# Shaping a nanobody against a protein adenylyltransferase

The target was a protein adenylyltransferase from Euryarchaeota: MIQKTQALKPKSSNNKKQIAIDFANSLNNLEIEKIILFGSVARGEDNEDSDIDILIVTFNIGDDLKIEDEIYGKTFDILLKTGEYLSVKMIDSEHYKQYINFSFYKNIEKDGILIG

The starting nanobody, numbered sequentially rather than by an antibody scheme, was: EVQLLESGGGEVQPGGSLRLSCAASGFTFSRYAMSWYRQAPGKQREWVSTITRRGSTYYAESVKGRFTISRDNAKNTLYLQMSSLRAEDTAVYYCAKPNTITAFRSGSDVSWGQGTLVTVKP

Structure prediction before any mutation:
Amino acid sequence: MIQKTQALKPKSSNNKKQIAIDFANSLNNLEIEKIILFGSVARGEDNEDSDIDILIVTFNIGDDLKIEDEIYGKTFDILLKTGEYLSVKMIDSEHYKQYINFSFYKNIEKDGILIG
Amino acid sequence: EVQLLESGGGEVQPGGSLRLSCAASGFTFSRYAMSWYRQAPGKQREWVSTITRRGSTYYAESVKGRFTISRDNAKNTLYLQMSSLRAEDTAVYYCAKPNTITAFRSGSDVSWGQGTLVTVKP
């Protein structure tokens, strides 16, 4: 049986999840408590036009410009190489704990995927 | 309330130059990356350029080398200097503020201005 060339149509959720995991792994040397994939990609409900939604929880309260610079550099590199948009939110651990019962963060705890 | 007011659009001949401005208010301008997007008739809005809080700049390939993004934090103003303009640059140009650290085109994750029209004559 001659197998025809497979059409490489990556499913948007599988490709986007791998991109999110690779992004999270590229941040391993930063002071980040956890990285959570959420939104439609995490639920498996994404389409080609869906952004990849990521929450980064840092250990400390404050304005960490180094973490932000790394995030911008990596997200733009991904955009230019793959065409995928990463939408990244950042919150410190103390505020994350305070806000866990608000609907936005409750949905992340329900449907989110820990990726780093 | 976030307000973004674009200006500087107009008609220009091919090869010409324009400078767009975006006056920002209702938030601490210096704490956010700021972006330009554009939308040509019948097309989806596309990302053009971003400048970060620390002044790093990023450009779509289609405009790299021809457009320069800048900001003046003292004036709460974002700029886009456009040169070597081409017919395909004809679009409504939008100033954009992410409501997250990075946000490109998600609906409620970005605040948009009303836009300014740039027309490059054929």

All structures and outcomes described here were predicted by computation, and none was measured in an experiment.

## CDR2 and the target helix

The first design made the substitution T52S in the binder's CDR2, where threonine rested against target Y72. Swapping in serine gave a far weaker predicted binder than the starting sequence. No reliable pose emerged, which suggested that the threonine methyl group helped to seat the loop against the tyrosine.

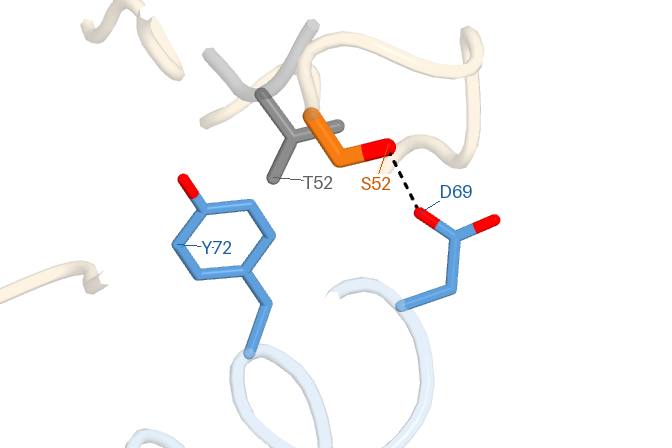
T52S beside target D69 and Y72, with the old side chain gray, the new one orange and target residues blue. Each close-up shows one of several predicted models, with close polar atoms joined by dashes; the text follows the consensus of the predictions, so the two can differ.

The next design paired T52S with T100K in CDR3, where threonine lay against target K89. In short, binding was predicted to be much worse. The binder could not be placed with confidence. Lysine beside lysine might have been repulsive, but T52S had already caused a large loss alone.

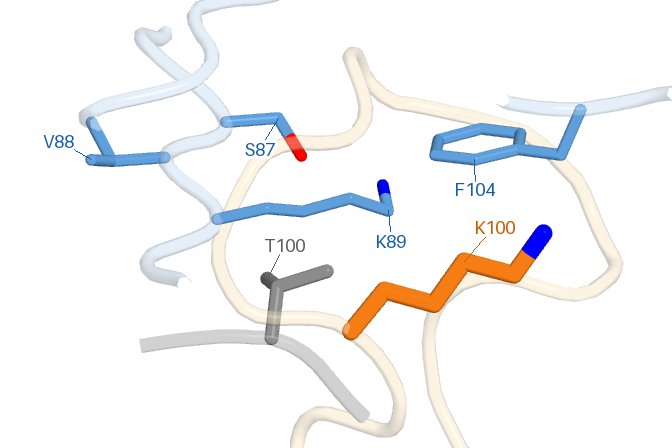
T100K laid onto the earlier pose, near target S87, V88, K89 and F104.

Binder R53, which packed against target L65 and formed a salt bridge with E68, was changed next. Carrying R53N, the binder formed a far weaker modelled interaction than the starting design. Its position was uncertain. Asparagine, being short and neutral, probably replaced neither the reach nor the charge of arginine.

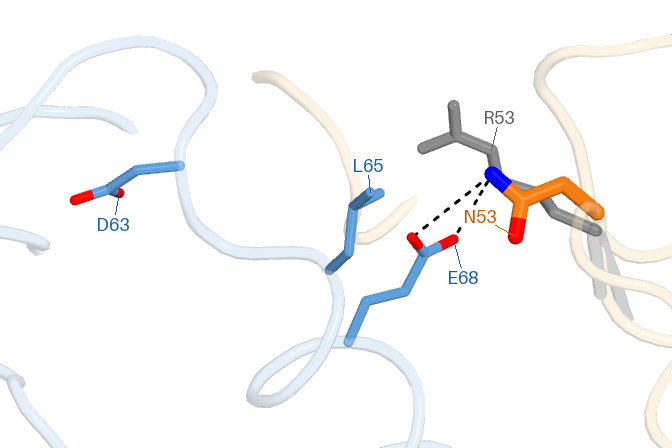
R53N near target D63, L65 and E68.

R53Y exchanged the same salt-bridging arginine for an aromatic residue. This substitution was expected to weaken the complex greatly. Again no dependable pose was found, suggesting that bulk could not stand in for positive charge beside target E68.

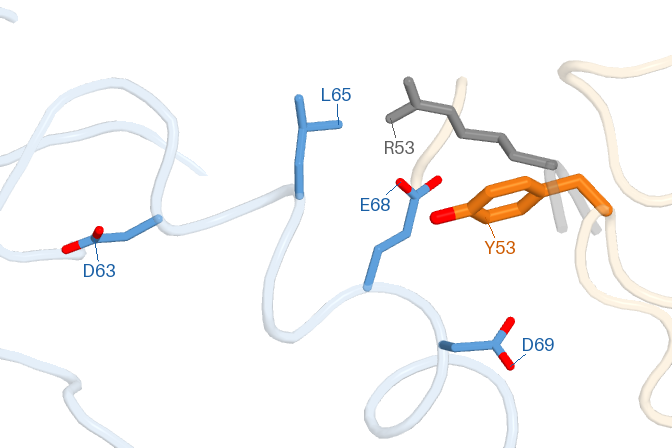
R53Y near target D63, L65, E68 and D69.

## Between the target's helix and strand

T102G removed a CDR3 side chain that hydrogen-bonded to the backbone of target L86. Under this substitution, predicted affinity rose sharply, and the design became the current lead. Glycine only grazed target Y72, T75, F76 and L86, but binder T100 gained a hydrogen bond to target S87, and binder R105 gained a backbone hydrogen bond to target D51 while approaching the like-charged K16. Glycine's small size and flexibility may have let the whole loop settle more favorably.

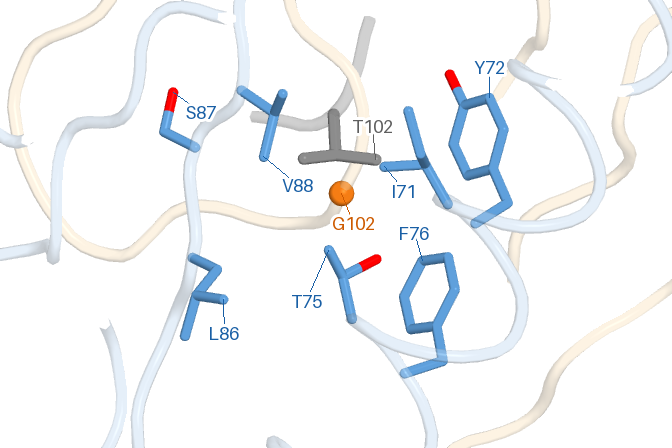
T102G among target Y72, T75, F76, L86 and S87.

On this new background, T50F enlarged a CDR2 residue that touched target F76. With phenylalanine swapped in, the nanobody ended up a far weaker predicted binder. The ring met target Y72 instead, and despite some gains elsewhere, the newly acquired hydrogen bonds disappeared, as did the salt bridge from binder D109 to target K89. The extra bulk probably displaced CDR3.

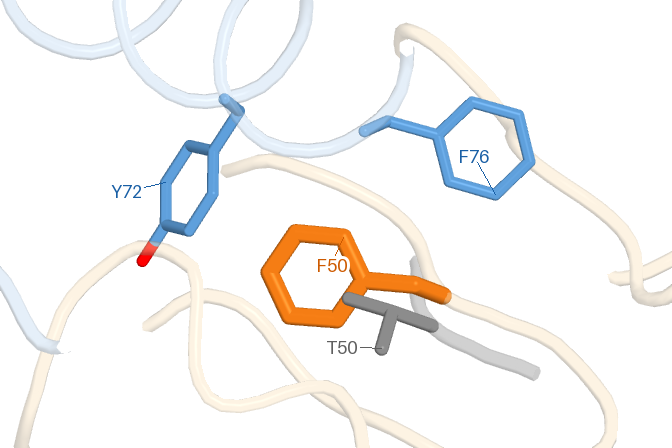
T50F beside target Y72 and F76.

T52Y and G102V together enlarged the threonine against target Y72 and the glycine near T75 and L86. The forecast for the pair was much worse binding. No convincing pose remained. Crowding around target Y72 was plausible, although either substitution could have been responsible.

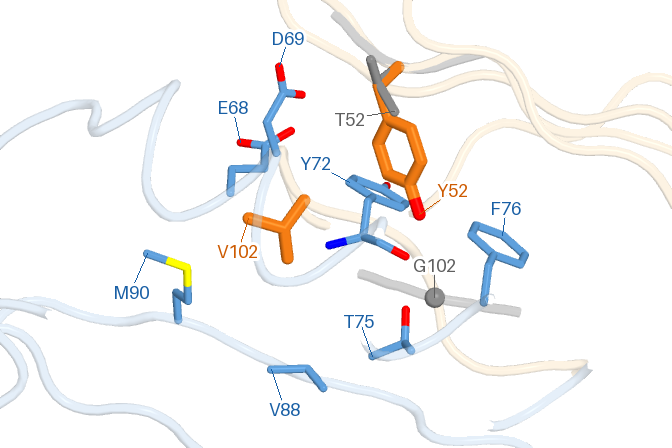
T52Y and G102V laid onto the earlier pose, near target D69, Y72, T75 and V88.

T100V replaced the binder threonine that hydrogen-bonded to target S87 and leaned on K89. Carrying valine, the binder formed a stronger modelled interaction, and this design, which retained T102G, became the current lead. Valine gave up the hydrogen bond but kept the packing, perhaps because a nonpolar group better suited the hydrocarbon stem of lysine. CDR2 also adjusted: binder S56 gained a hydrogen bond to target D69 as binder R54 lost its salt bridge there.

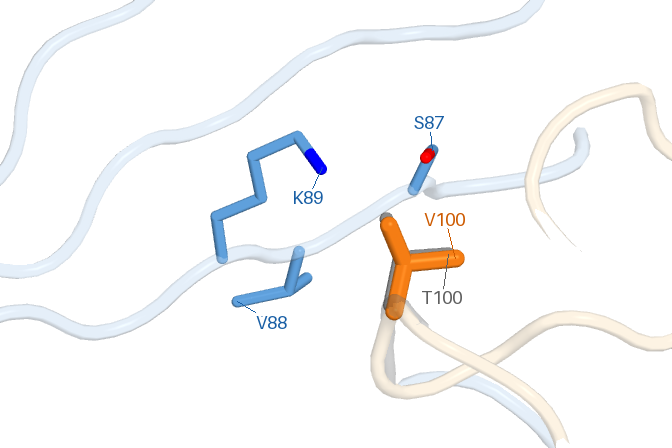
T100V beside target S87, V88 and K89.

G102F put a large ring where glycine had lightly brushed target Y72, T75 and L86. It was expected to weaken the complex severely. The binder had no well-defined placement, consistent with there being little room between the target's helix and strand.

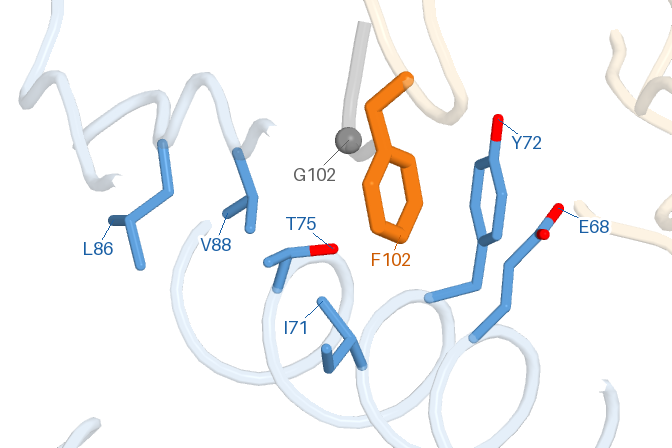
G102F laid onto the earlier pose, among target I71, Y72, T75, L86 and V88.

## The helix face and its borders

Y58V altered a CDR2 tyrosine that covered target Y72, G73 and F76 and hydrogen-bonded to the G73 backbone. Under Y58V, computed affinity fell steeply. No trustworthy pose was obtained. A glycine leaves a shallow hollow on a helix, and valine probably could not reach across it as the flat ring had.

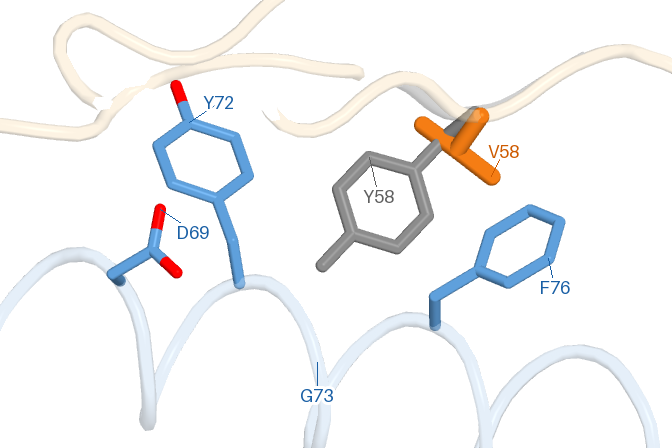
Y58V laid onto the earlier pose, near target Y72, G73 and F76.

T52S and R53Y were then combined. In the current lead, binder T52 contacted target D69 and Y72, while binder R53 formed salt bridges with target D63 and E68 and touched L65. Swapping in both produced a far weaker predicted binder. Serine kept a hydrogen bond to target D69 but lost the Y72 packing. Tyrosine lay against target L65 and E68 and bonded to the L65 backbone, which apparently did not make up for the lost packing and charge pairing.

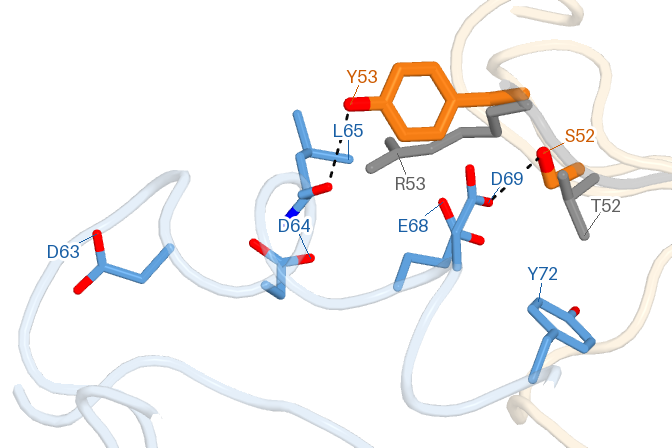
R53Y and T52S near target D63, L65, E68, D69 and Y72.

The next design joined S56G with I101L. Binder S56 had hydrogen-bonded to target D69, and binder I101 had nestled among target E68, I71, Y72, V88 and M90. Put briefly, worse binding was predicted. Glycine made no stable contact, while leucine kept the backbone hydrogen bond to target V88 but no longer packed against that residue. Either loss could have mattered.

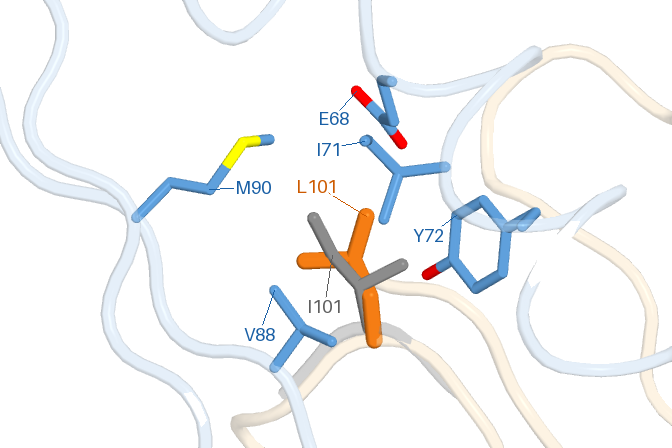
I101L among target E68, I71, Y72, V88 and M90.

S56K and F104I changed the serine bonded to target D69 and a CDR3 ring that lay against target Y72, T75, F76, L79 and Y85. Carrying both, the binder formed a weaker modelled interaction than the current lead. Lysine scarcely reached target D69 despite its opposite charge, and isoleucine only skimmed target D51, Y85 and S87. Both positions seemed to have surrendered contacts without finding firm replacements.

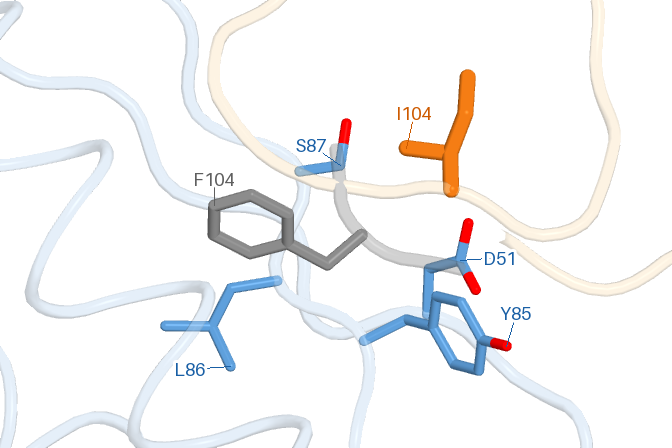
F104I near target D51, Y85, L86 and S87, with the old binder laid onto the new pose.

Y58L placed leucine where tyrosine spanned target Y72, G73 and F76. The substitution was expected to leave the complex much weaker. As with valine, no credible pose resulted. Hydrophobicity alone therefore seemed insufficient, and the site probably needed the ring, its hydroxyl group or both.

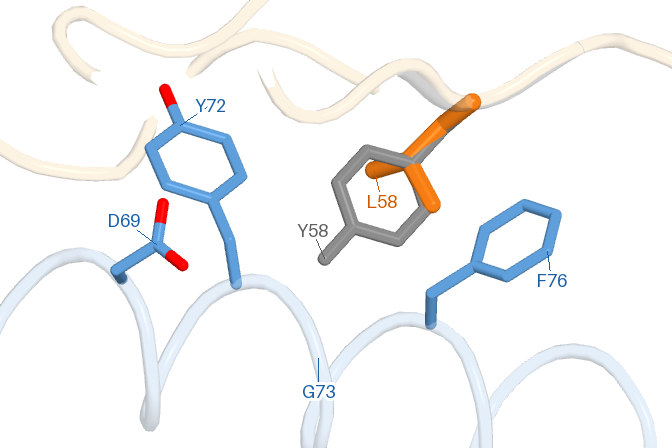
Y58L laid onto the earlier pose, near target Y72, G73 and F76.

G102T restored the original threonine in place of the glycine bordering target Y72, T75 and L86. Under this reversal, predicted affinity dropped greatly. The pose became uncertain, although the starting design had accommodated threonine, a difference the contacts did not explain. The result supported the inference that this position worked best without a side chain.

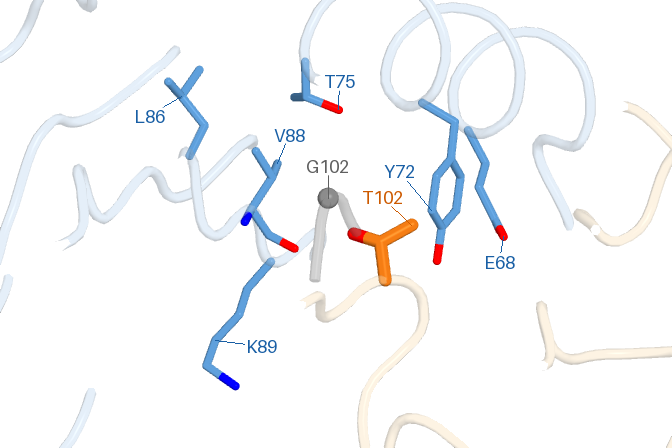
G102T laid onto the earlier pose, near target Y72, T75, L86 and V88.

R53Y was next paired with V100A, changing the arginine that bridged to target D63 and E68 and the valine against target K89. With these swapped in, the nanobody ended up a weaker predicted binder. Tyrosine touched target E68 without a salt bridge, and alanine made only glancing contacts around K89. Lost charge and reduced packing were both plausible causes, but it was unclear why the penalty was milder than in the other R53Y designs.

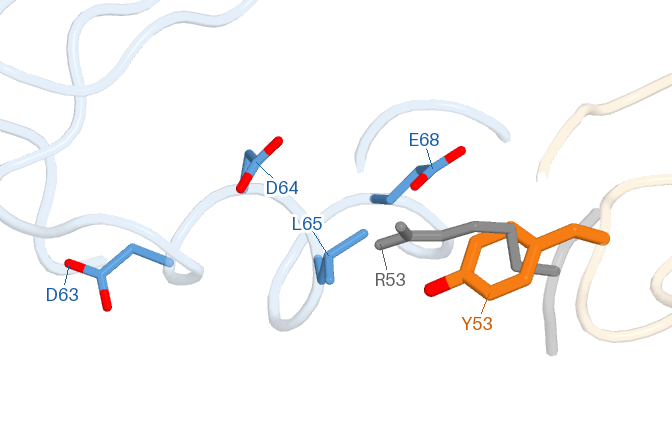
R53Y near target D63, D64, L65 and E68.

A33Y enlarged a CDR1 alanine that sat against target Y72. The prediction, in short, was far worse binding. No pose could be assigned reliably. The target's ring probably already filled the space that the new tyrosine required.

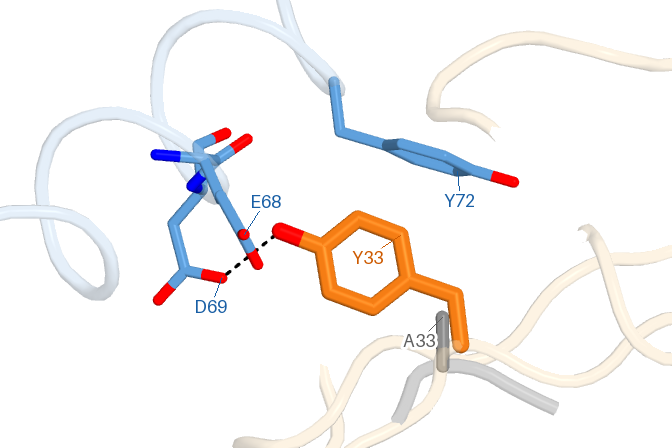
A33Y laid onto the earlier pose, near target E68, D69 and Y72.

## CDR3 and the target loops

F104S and D109F were introduced together. Binder F104 had packed against target Y72, T75, F76, L79 and Y85, and binder D109 had formed a salt bridge with target K89. Carrying the pair, the binder formed a stronger modelled interaction and became the current lead.

The pose shifted. Binder S104 hydrogen-bonded to target D51, binder F109 packed against target F38 and the target's own F104, and binder framework residue W47 gained contacts with target L79 and Y85. Some CDR2 contacts were lost. Exchanging the places of aromatic and polar groups along CDR3 apparently allowed a better overall fit, but neither substitution could be credited alone.

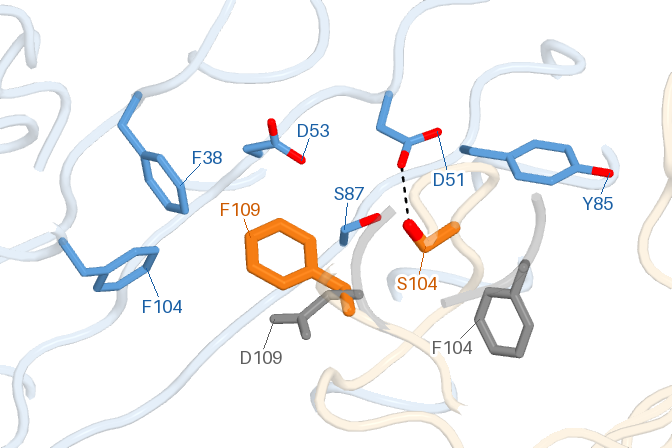
F104S and D109F near target F38, D51, Y85 and F104, with the old binder laid onto the new pose.

S104H then replaced the serine bonded to target D51. It was expected to weaken the complex greatly. Histidine instead packed against and hydrogen-bonded to target S87, and the backbone pairing between binder A103 and target L86 was lost. The larger side chain may have levered CDR3 away from the strand.

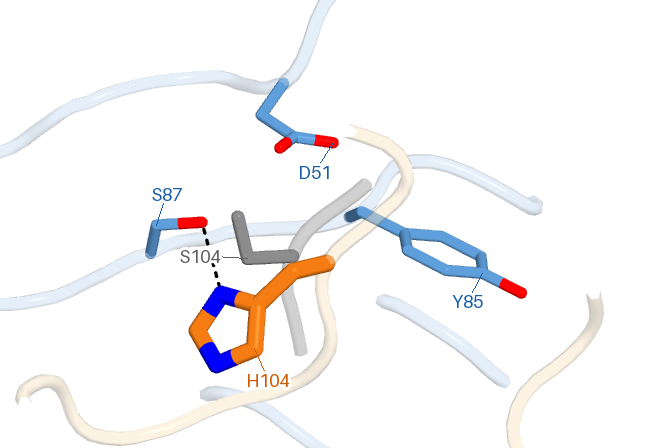
S104H near target D51, Y85 and S87.

## The whole interface

The best design carried T100V, T102G, F104S and D109F. Its interface was modelled with confidence, and it was predicted to bind far better than the starting nanobody.

Its sequence was: EVQLLESGGGEVQPGGSLRLSCAASGFTFSRYAMSWYRQAPGKQREWVSTITRRGSTYYAESVKGRFTISRDNAKNTLYLQMSSLRAEDTAVYYCAKPNVIGASRSGSFVSWGQGTLVTVKP

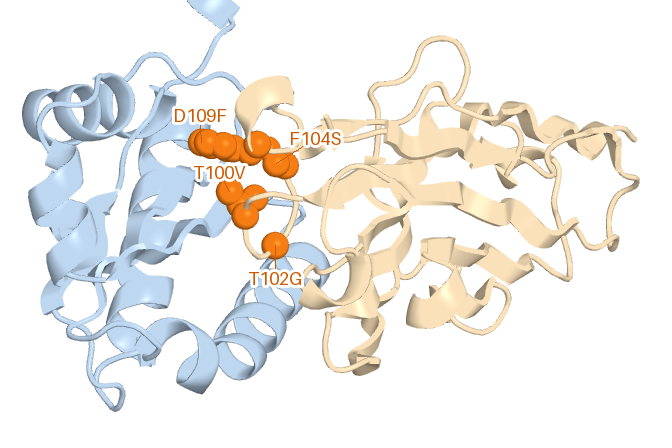
The final complex, with the target pale blue, the binder pale orange and side chains that differ from the start as orange spheres.

Along the target helix, the predictions favored compact binder residues A33, T50 and T52 around target Y72 and F76, with binder Y58 lying across target G73. They also favored a long, positive side chain at binder position 53, facing target E68. Binder R54 paired with target D69 in the final model, but was never varied.

Along the target strand, they favored valine at binder position 100, glycine at 102 and, less certainly, isoleucine at 101, with the backbones of binder I101 and A103 bonded to target V88 and L86. At the target loops, they favored a combination of a small polar residue at binder position 104, facing target D51, and an aromatic residue at 109, against target F38 and F104.

The predictions argued against large rings at binder positions 33 and 50, trimming T52, removing the charge at 53, aliphatic replacements for Y58, any of the side chains tried at 102, and histidine at 104. Overall, they favored a binder that preserved its fit to the helix while leaving CDR3 room to lie along the strand.